# Designing a nanobody against a longin domain-containing protein

The target was a longin domain-containing protein from Protostomia.

Target sequence: MALMTMIARFVDGLPLVGTMQEDEQSGRSILEYQNQAKLLFRKLGPNSPTRCSIETGPYLFHYLIEHDVCYLVMCDKMFSKRIAFNYLEDIAQEFHNNYGRRVNTVTRPYAFIEFDIYIQKARKALTDRRRNINTINNQLQDVQRIM

Starting nanobody, numbered sequentially along the chain: EVQLLESGGGLVQAGDSLRLSCAASGRTDSINYMGWFRQAPGKEREFVAAIFLLLGSKYYADSVKGRFTISRDNAKNTVYLQMNSLKPEDTAIYYCAATTKIGSDENFSPSRFDYWGQGTQVTVSS

Predicted structure:
């Protein structure tokens, strides 16, 4: 199960999008893992792998680095790693298409919090993984065809 | 310039316990993982255990899981390997290792580690 998603700038670890207080129905443990993810973002550098999974307590952090942005999801250890990285790839493509030009110019944290709407839709599709990930991708593509 | 110094090896009987220590000195602020490898006679060096220093995440080879525990002194750059229920096949030279790289989720191969200790002999008799 995907429990938390965070997006940060690669060069300095500045948080760009993240799970907010509305996702704390499971308690204060989400805040602790948010802080751990921020520490990890600040440790990443040019020699870091662009895809990696790291254990933290009962969970895994999966992260993907693309276009100077880090995308991270926290999942149960039993959640499919392949499905988690497909989710991150979808998130990364959409984020880059909408905000890629602005990433290096923002100075305040969480400058792109409106992207959380897309994250929640993608998480919902991920929770229903066996039903149809291709259907949700097609719906998101139709929204983007306004270009 | 990281130096690693192992201690705690020795000769024990099967079923006994032993604790290894590894102290890191020098430019240790760039180290991301510390861990243990071992090399038995006629075999390649193999991964035993590692700890991610930033988050405290611990990793174990399947052959030692449940028997060995890696730990760290939070105030020092020292890691420990507690080895319980030792078997003759645990007989090896145990090496402390460290790397500045963020780890891979697949495995901890020796080629990913930048710094190595001199090794400490562990011998488990039947």

All structures and effects on binding described here were predicted by computer, and none was measured.

1. The first candidate made the replacement L54->G in the nanobody's CDR2 loop. The starting design could not be placed reliably on the target, so the leucine had no known partners. The candidate underperformed in silico and was dropped. Its placement was also uncertain, though losing a hydrophobic side chain and loosening the backbone are both plausible costs of glycine.

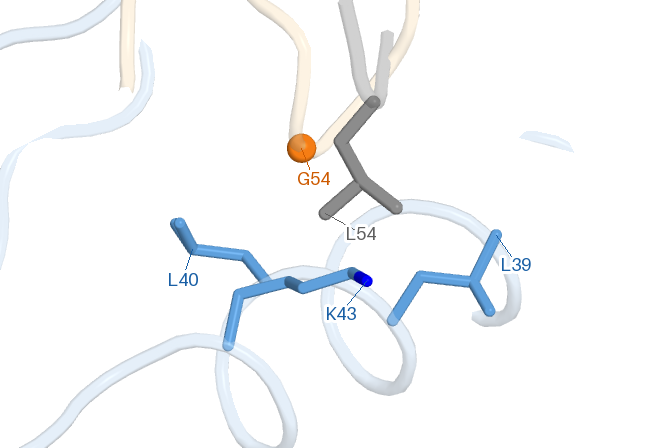
The binder's L54->G replacement, with the old side chain in gray, the new residue in orange and target residues L39, L40 and K43 in blue. Only one of the repeated predictions is pictured each time, with dashes for its possible hydrogen bonds; only those that persist from model to model count as bonds in the text.

2. L54->M/I102->H changed the same CDR2 leucine along with an isoleucine in CDR3, whose contacts were equally unknown. The pair was predicted to weaken binding, and the starting sequence remained the working design. Methionine is a more flexible hydrophobic residue and histidine is more polar than isoleucine, but without a dependable complex, neither could be singled out.

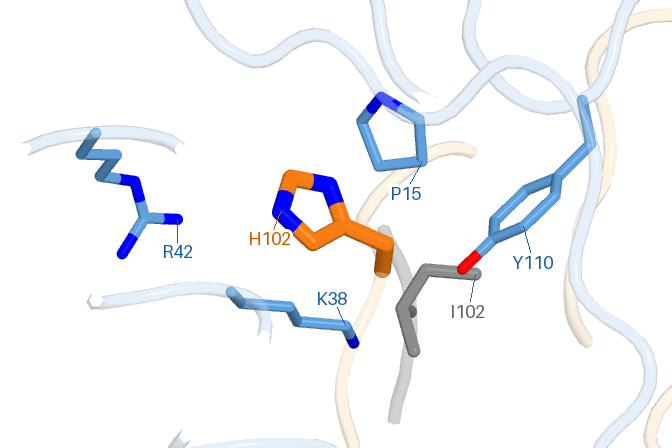
The binder's I102->H replacement with target residues P15, K38, R42 and Y110, the old binder laid onto the new pose.

3. S57->D put a negative charge in CDR2, in place of a small serine with no established contacts. This candidate underperformed the working design in silico and was set aside. It had no trustworthy binding position either, leaving no contacts to explain the result.

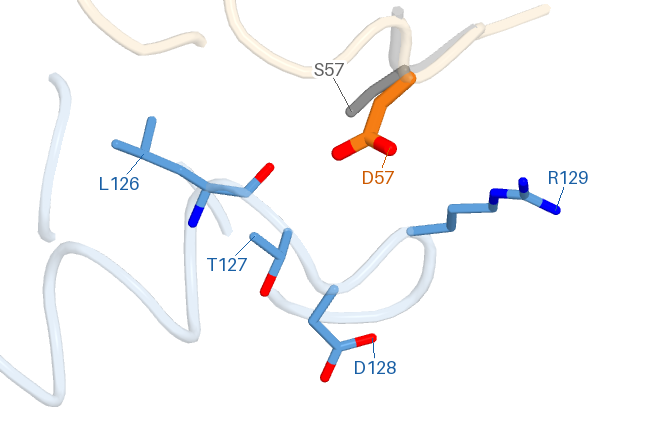
The binder's S57->D replacement with target residues L126, T127, D128 and R129, the old binder superimposed on the new pose.

4. F108->Y/S111->E added a hydroxyl group and a negative charge to CDR3, at two positions whose partners were unknown. The candidate outperformed the starting sequence in silico and became the working design. The nanobody now took up a credible position on the target, yet neither Y108 nor E111 made lasting contact with it. An indirect effect on the loop's shape is possible, but the contacts do not explain the gain.

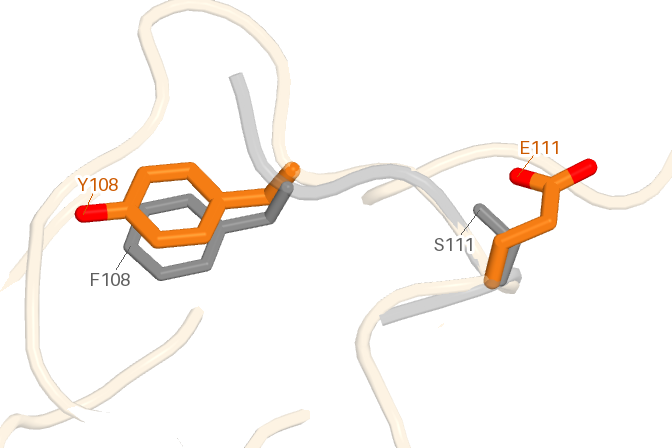
The binder's F108->Y/S111->E replacements, with the old binder laid onto the new pose.

5. L55->S/Y59->E altered two CDR2 residues at the interface. The binder's L55 had rested against target Q36, L39 and F61, while its Y59 lay against target E55 and hydrogen-bonded to that residue's backbone. Predicted binding weakened sharply, and the pair was rejected. The complex could no longer be modelled with confidence. Serine probably could not cover the largely hydrophobic patch, and glutamate may have been repelled by E55, although the two effects were not separated.

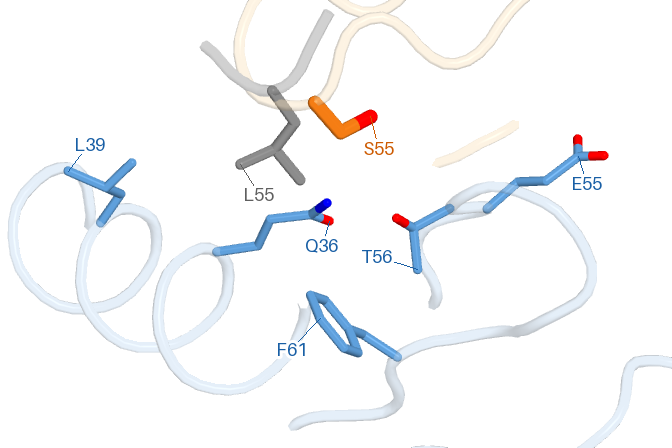
The binder's L55->S replacement with target residues Q36, L39, E55, T56 and F61.

6. G103->L gave a bulky side chain to a CDR3 position that had only grazed target C52, S53 and I54. Predicted binding was essentially unchanged, so the working design kept its glycine. The leucine brushed only C52. Elsewhere, binder I102 settled against target P49, but Y59 lost its packing with target E55 and S104 lost a backbone hydrogen bond to target S53. These gains and losses may have cancelled out.

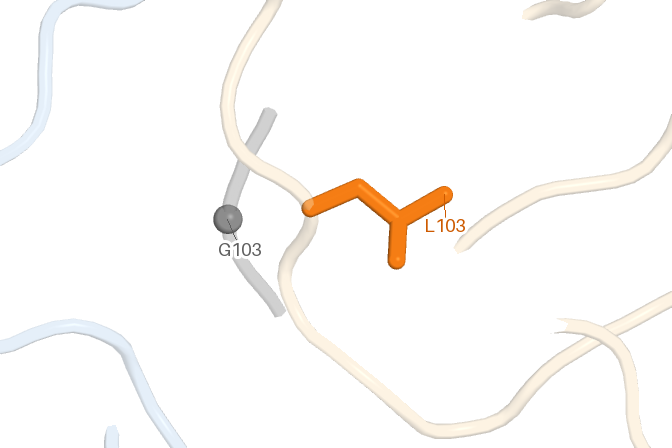
The binder's G103->L replacement, with the old binder overlaid on the new pose.

7. K58->T/G103->L/S109->R/D114->Q combined that leucine with one replacement in CDR2 and two more in CDR3. Of the old residues, only G103 had reached the target, lightly touching C52, S53 and I54. The combination was predicted to strengthen binding, and all four replacements were carried forward. L103 kept the same faint contacts, and the other three made no steady ones. Binder F52 now pressed against target L40, and the backbone hydrogen bond to target S53 passed from binder S104 to D105. The loops may have seated better, but no single replacement could be credited.

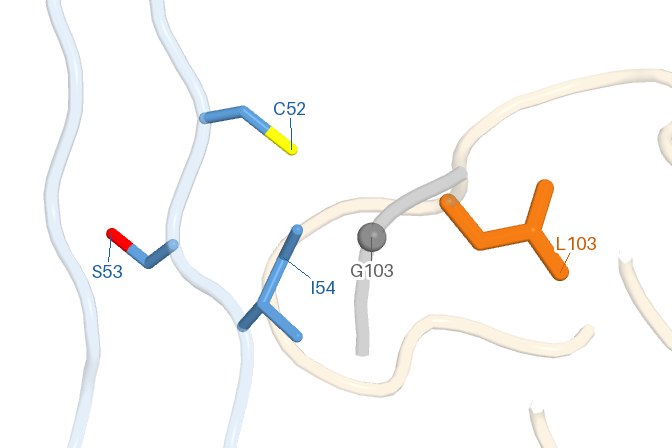
The binder's G103->L replacement with target residues C52, S53 and I54.

8. D29->E/N32->Y/S57->T/I102->M spanned all three binding loops. In CDR1, D29 had skimmed target K43, while N32 leaned on that lysine and hydrogen-bonded to it. S57 had light contact with target E55 and T56, as did I102 with target K43, S48, P49, C52, I54 and Y63. The candidate underperformed by a wide margin in silico and was discarded. No reliable arrangement remained. A large tyrosine may have fitted poorly beside K43, but any of the four could have contributed.

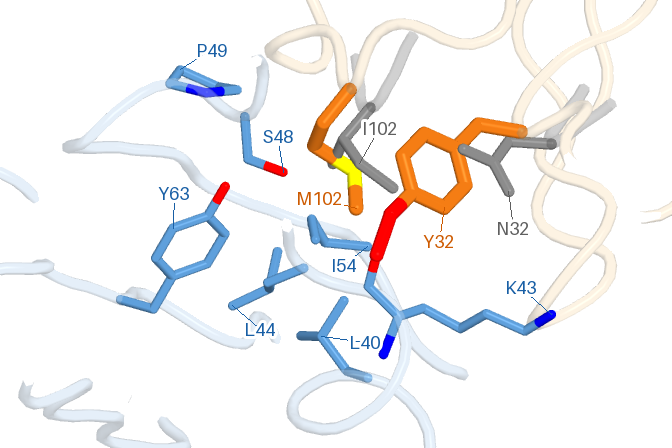
The binder's I102->M/N32->Y replacements with target residues L40, K43, L44, S48, P49, I54 and Y63.

9. T58->K/Y108->F/E111->S/Q114->D restored four starting residues at positions that had no consistent contact with the target. The candidate performed on a par with the working design in silico, and the reversions were not adopted. K58 just reached target E55, while the other three stayed out of the interface. Y108 and E111 therefore seemed dispensable in this setting, despite their earlier benefit. Only L103 and R109 still distinguished this candidate from the start. Since G103->L had been neutral alone, R109 may have mattered, by itself or with the leucine.

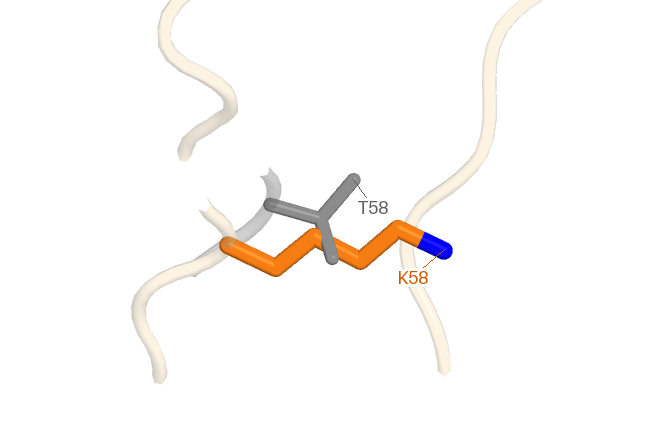
A close-up of the binder's T58->K replacement.

10. L55->Q/Y59->I returned to the CDR2 pair. In the working design, L55 sat against target Q36, and Y59 had both its packing and its backbone hydrogen bond with target E55. These replacements were predicted to weaken binding greatly and were not kept. The nanobody's position again became uncertain. Like serine before it, glutamine made position 55 polar, while isoleucine, like glutamate, removed the ring and hydroxyl at position 59. Either loss could account for both results.

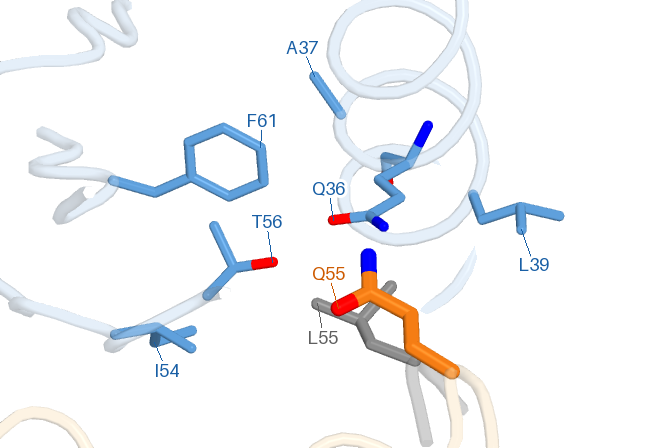
The binder's L55->Q replacement with target residues Q36, A37, L39, I54, T56 and F61, the variant laid onto the earlier design's pose.

11. N32->V/S57->D/S104->I/D105->Y changed four polar binder residues. N32 had hydrogen-bonded to target K43, and S57 had brushed target E55 and T56. S104 lay against target C52 and bonded to the backbone of S53, while D105 paired its own backbone with S53 and formed a salt bridge to target K81. In silico, the candidate fell far short of the working design, which stayed in place. It yielded no dependable complex. Valine and isoleucine lack side-chain hydrogen bonds and tyrosine lacks aspartate's charge, so several polar links were probably lost at once.

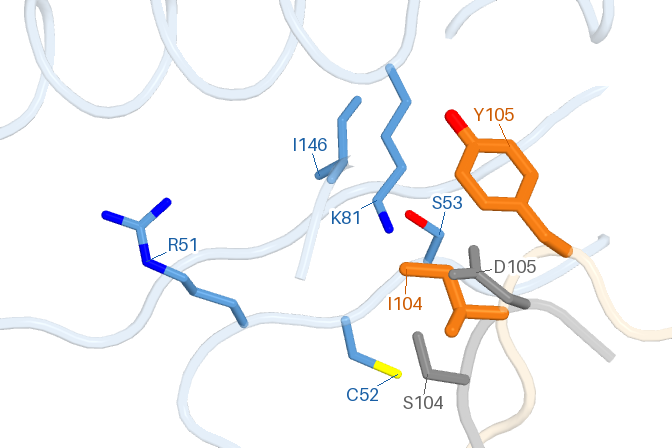
The binder's D105->Y/S104->I replacements with target residues R51, C52, S53, K81 and I146.

12. N32->Q added one carbon to the CDR1 side chain that had packed against target K43 and hydrogen-bonded to it. Predicted binding held about level, and the asparagine was retained. Q32 made only glancing contact with the lysine, which suggests that this hydrogen bond was not essential. Its loss alone was thus unlikely to explain the large drops in the candidates carrying tyrosine or valine here.

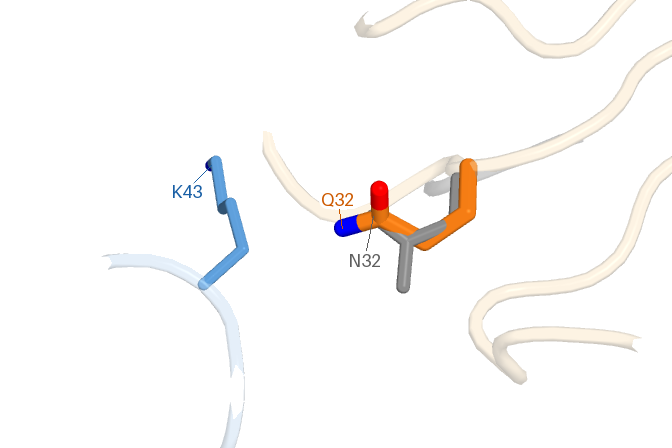
The binder's N32->Q replacement with target residue K43.

13. Y33->S removed an aromatic ring from CDR1, at a position with no sustained target contact. The candidate far outperformed the working design in silico and took its place. S33 did not engage the target either, but binder S57 now nestled against target E55, and E106 gained a salt bridge to target K81. Binder D105 also came close to target E55, a potentially unfavorable meeting of like charges. The smaller side chain may have let the other loops settle into better contacts that outweighed this repulsion.

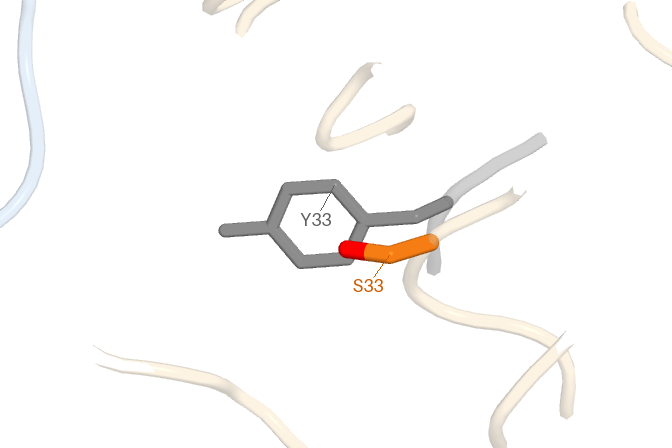
A close-up of the binder's Y33->S replacement.

14. G56->D/R112->N added a negative charge to CDR2 and removed a positive one from CDR3. Neither old residue had been in steady contact with the target. Binding was predicted to strengthen, and both replacements joined the working design. The new residues also stayed off the interface, while binder I102 gained packing against target P49. A shift in loop shape or overall charge may have helped, but the share of each replacement was unknown.

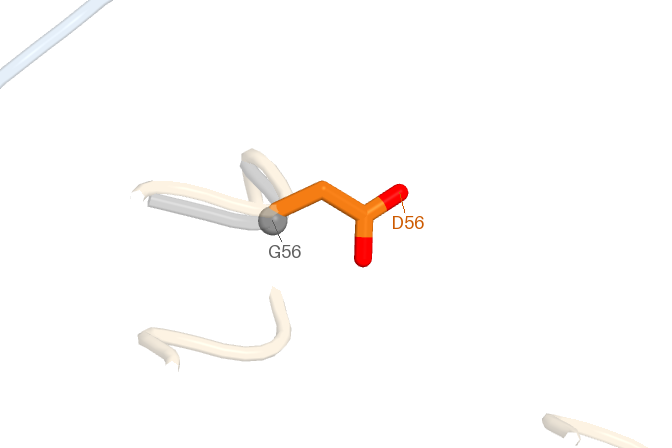
A close-up of the binder's G56->D replacement.

15. S57->K placed a long, positive side chain where serine had fitted against target E55 and hydrogen-bonded to its backbone. The candidate underperformed heavily in silico and was rejected. K57 kept the packing and formed a salt bridge with E55, and binder D105 gained contact with target I54 and a hydrogen bond to the E55 backbone. However, the serine's hydrogen bond disappeared, binder Y59 lost both of its interactions with E55, and F52 came away from target L40. Making room for lysine apparently disturbed more of CDR2 than the new charge pair was worth.

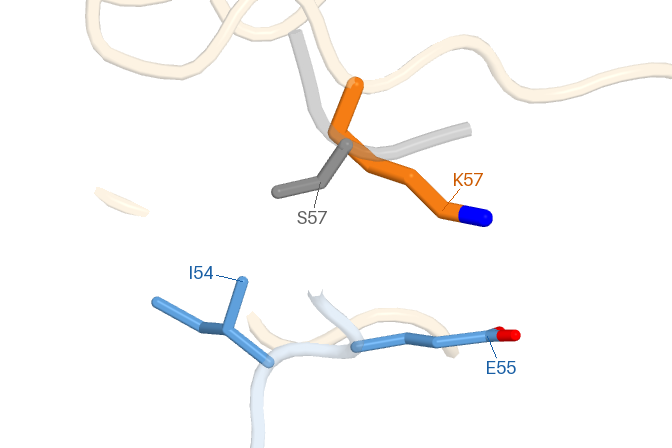
The binder's S57->K replacement with target residues I54 and E55.

The best design overall was candidate 14, carrying Y33->S/G56->D/K58->T/G103->L/F108->Y/S109->R/S111->E/R112->N/D114->Q. It far outperformed the starting nanobody in silico, and its interface was predicted with confidence.

Final sequence: EVQLLESGGGLVQAGDSLRLSCAASGRTDSINSMGWFRQAPGKEREFVAAIFLLLDSTYYADSVKGRFTISRDNAKNTVYLQMNSLKPEDTAIYYCAATTKILSDENYRPENFQYWGQGTQVTVSS

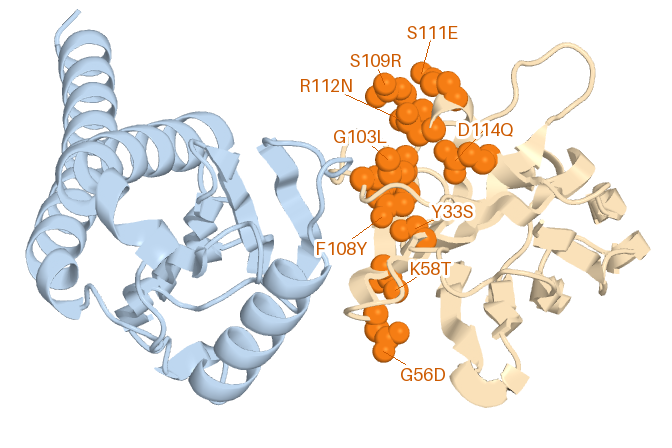
The whole final complex, with the target in pale blue, the binder in pale orange and the side chains that differ from the start as orange spheres.

Against this target, the predictions favor a hydrophobic CDR2 face over the helix bearing Q36, L39, L40 and K43 and the strands beside it. In the final model, binder F52 covered target L40 and I54, L54 met target L39, L40 and K43, and L55 met target Q36 and F61. In CDR3, I102 added a nonpolar contact with target P49.

They also favor hydrogen bonds along the target's strand from C52 to E55. The binder's small S57 and aromatic Y59 bonded to the E55 backbone, while S104 and the backbone of D105 bonded to S53. The acidic D105 and E106 paired with target K81. Binder N32 bonded to target K43, though glutamine served about as well.

The predictions argue against glycine at binder position 54, a charged residue at 57, giving up L55 and Y59 together, or stripping several polar contacts at once. The gains all came from replacements with little or no direct target contact, most clearly serine at position 33. The favored approach is therefore to preserve the contacting side chains and vary the nearby residues that may position them.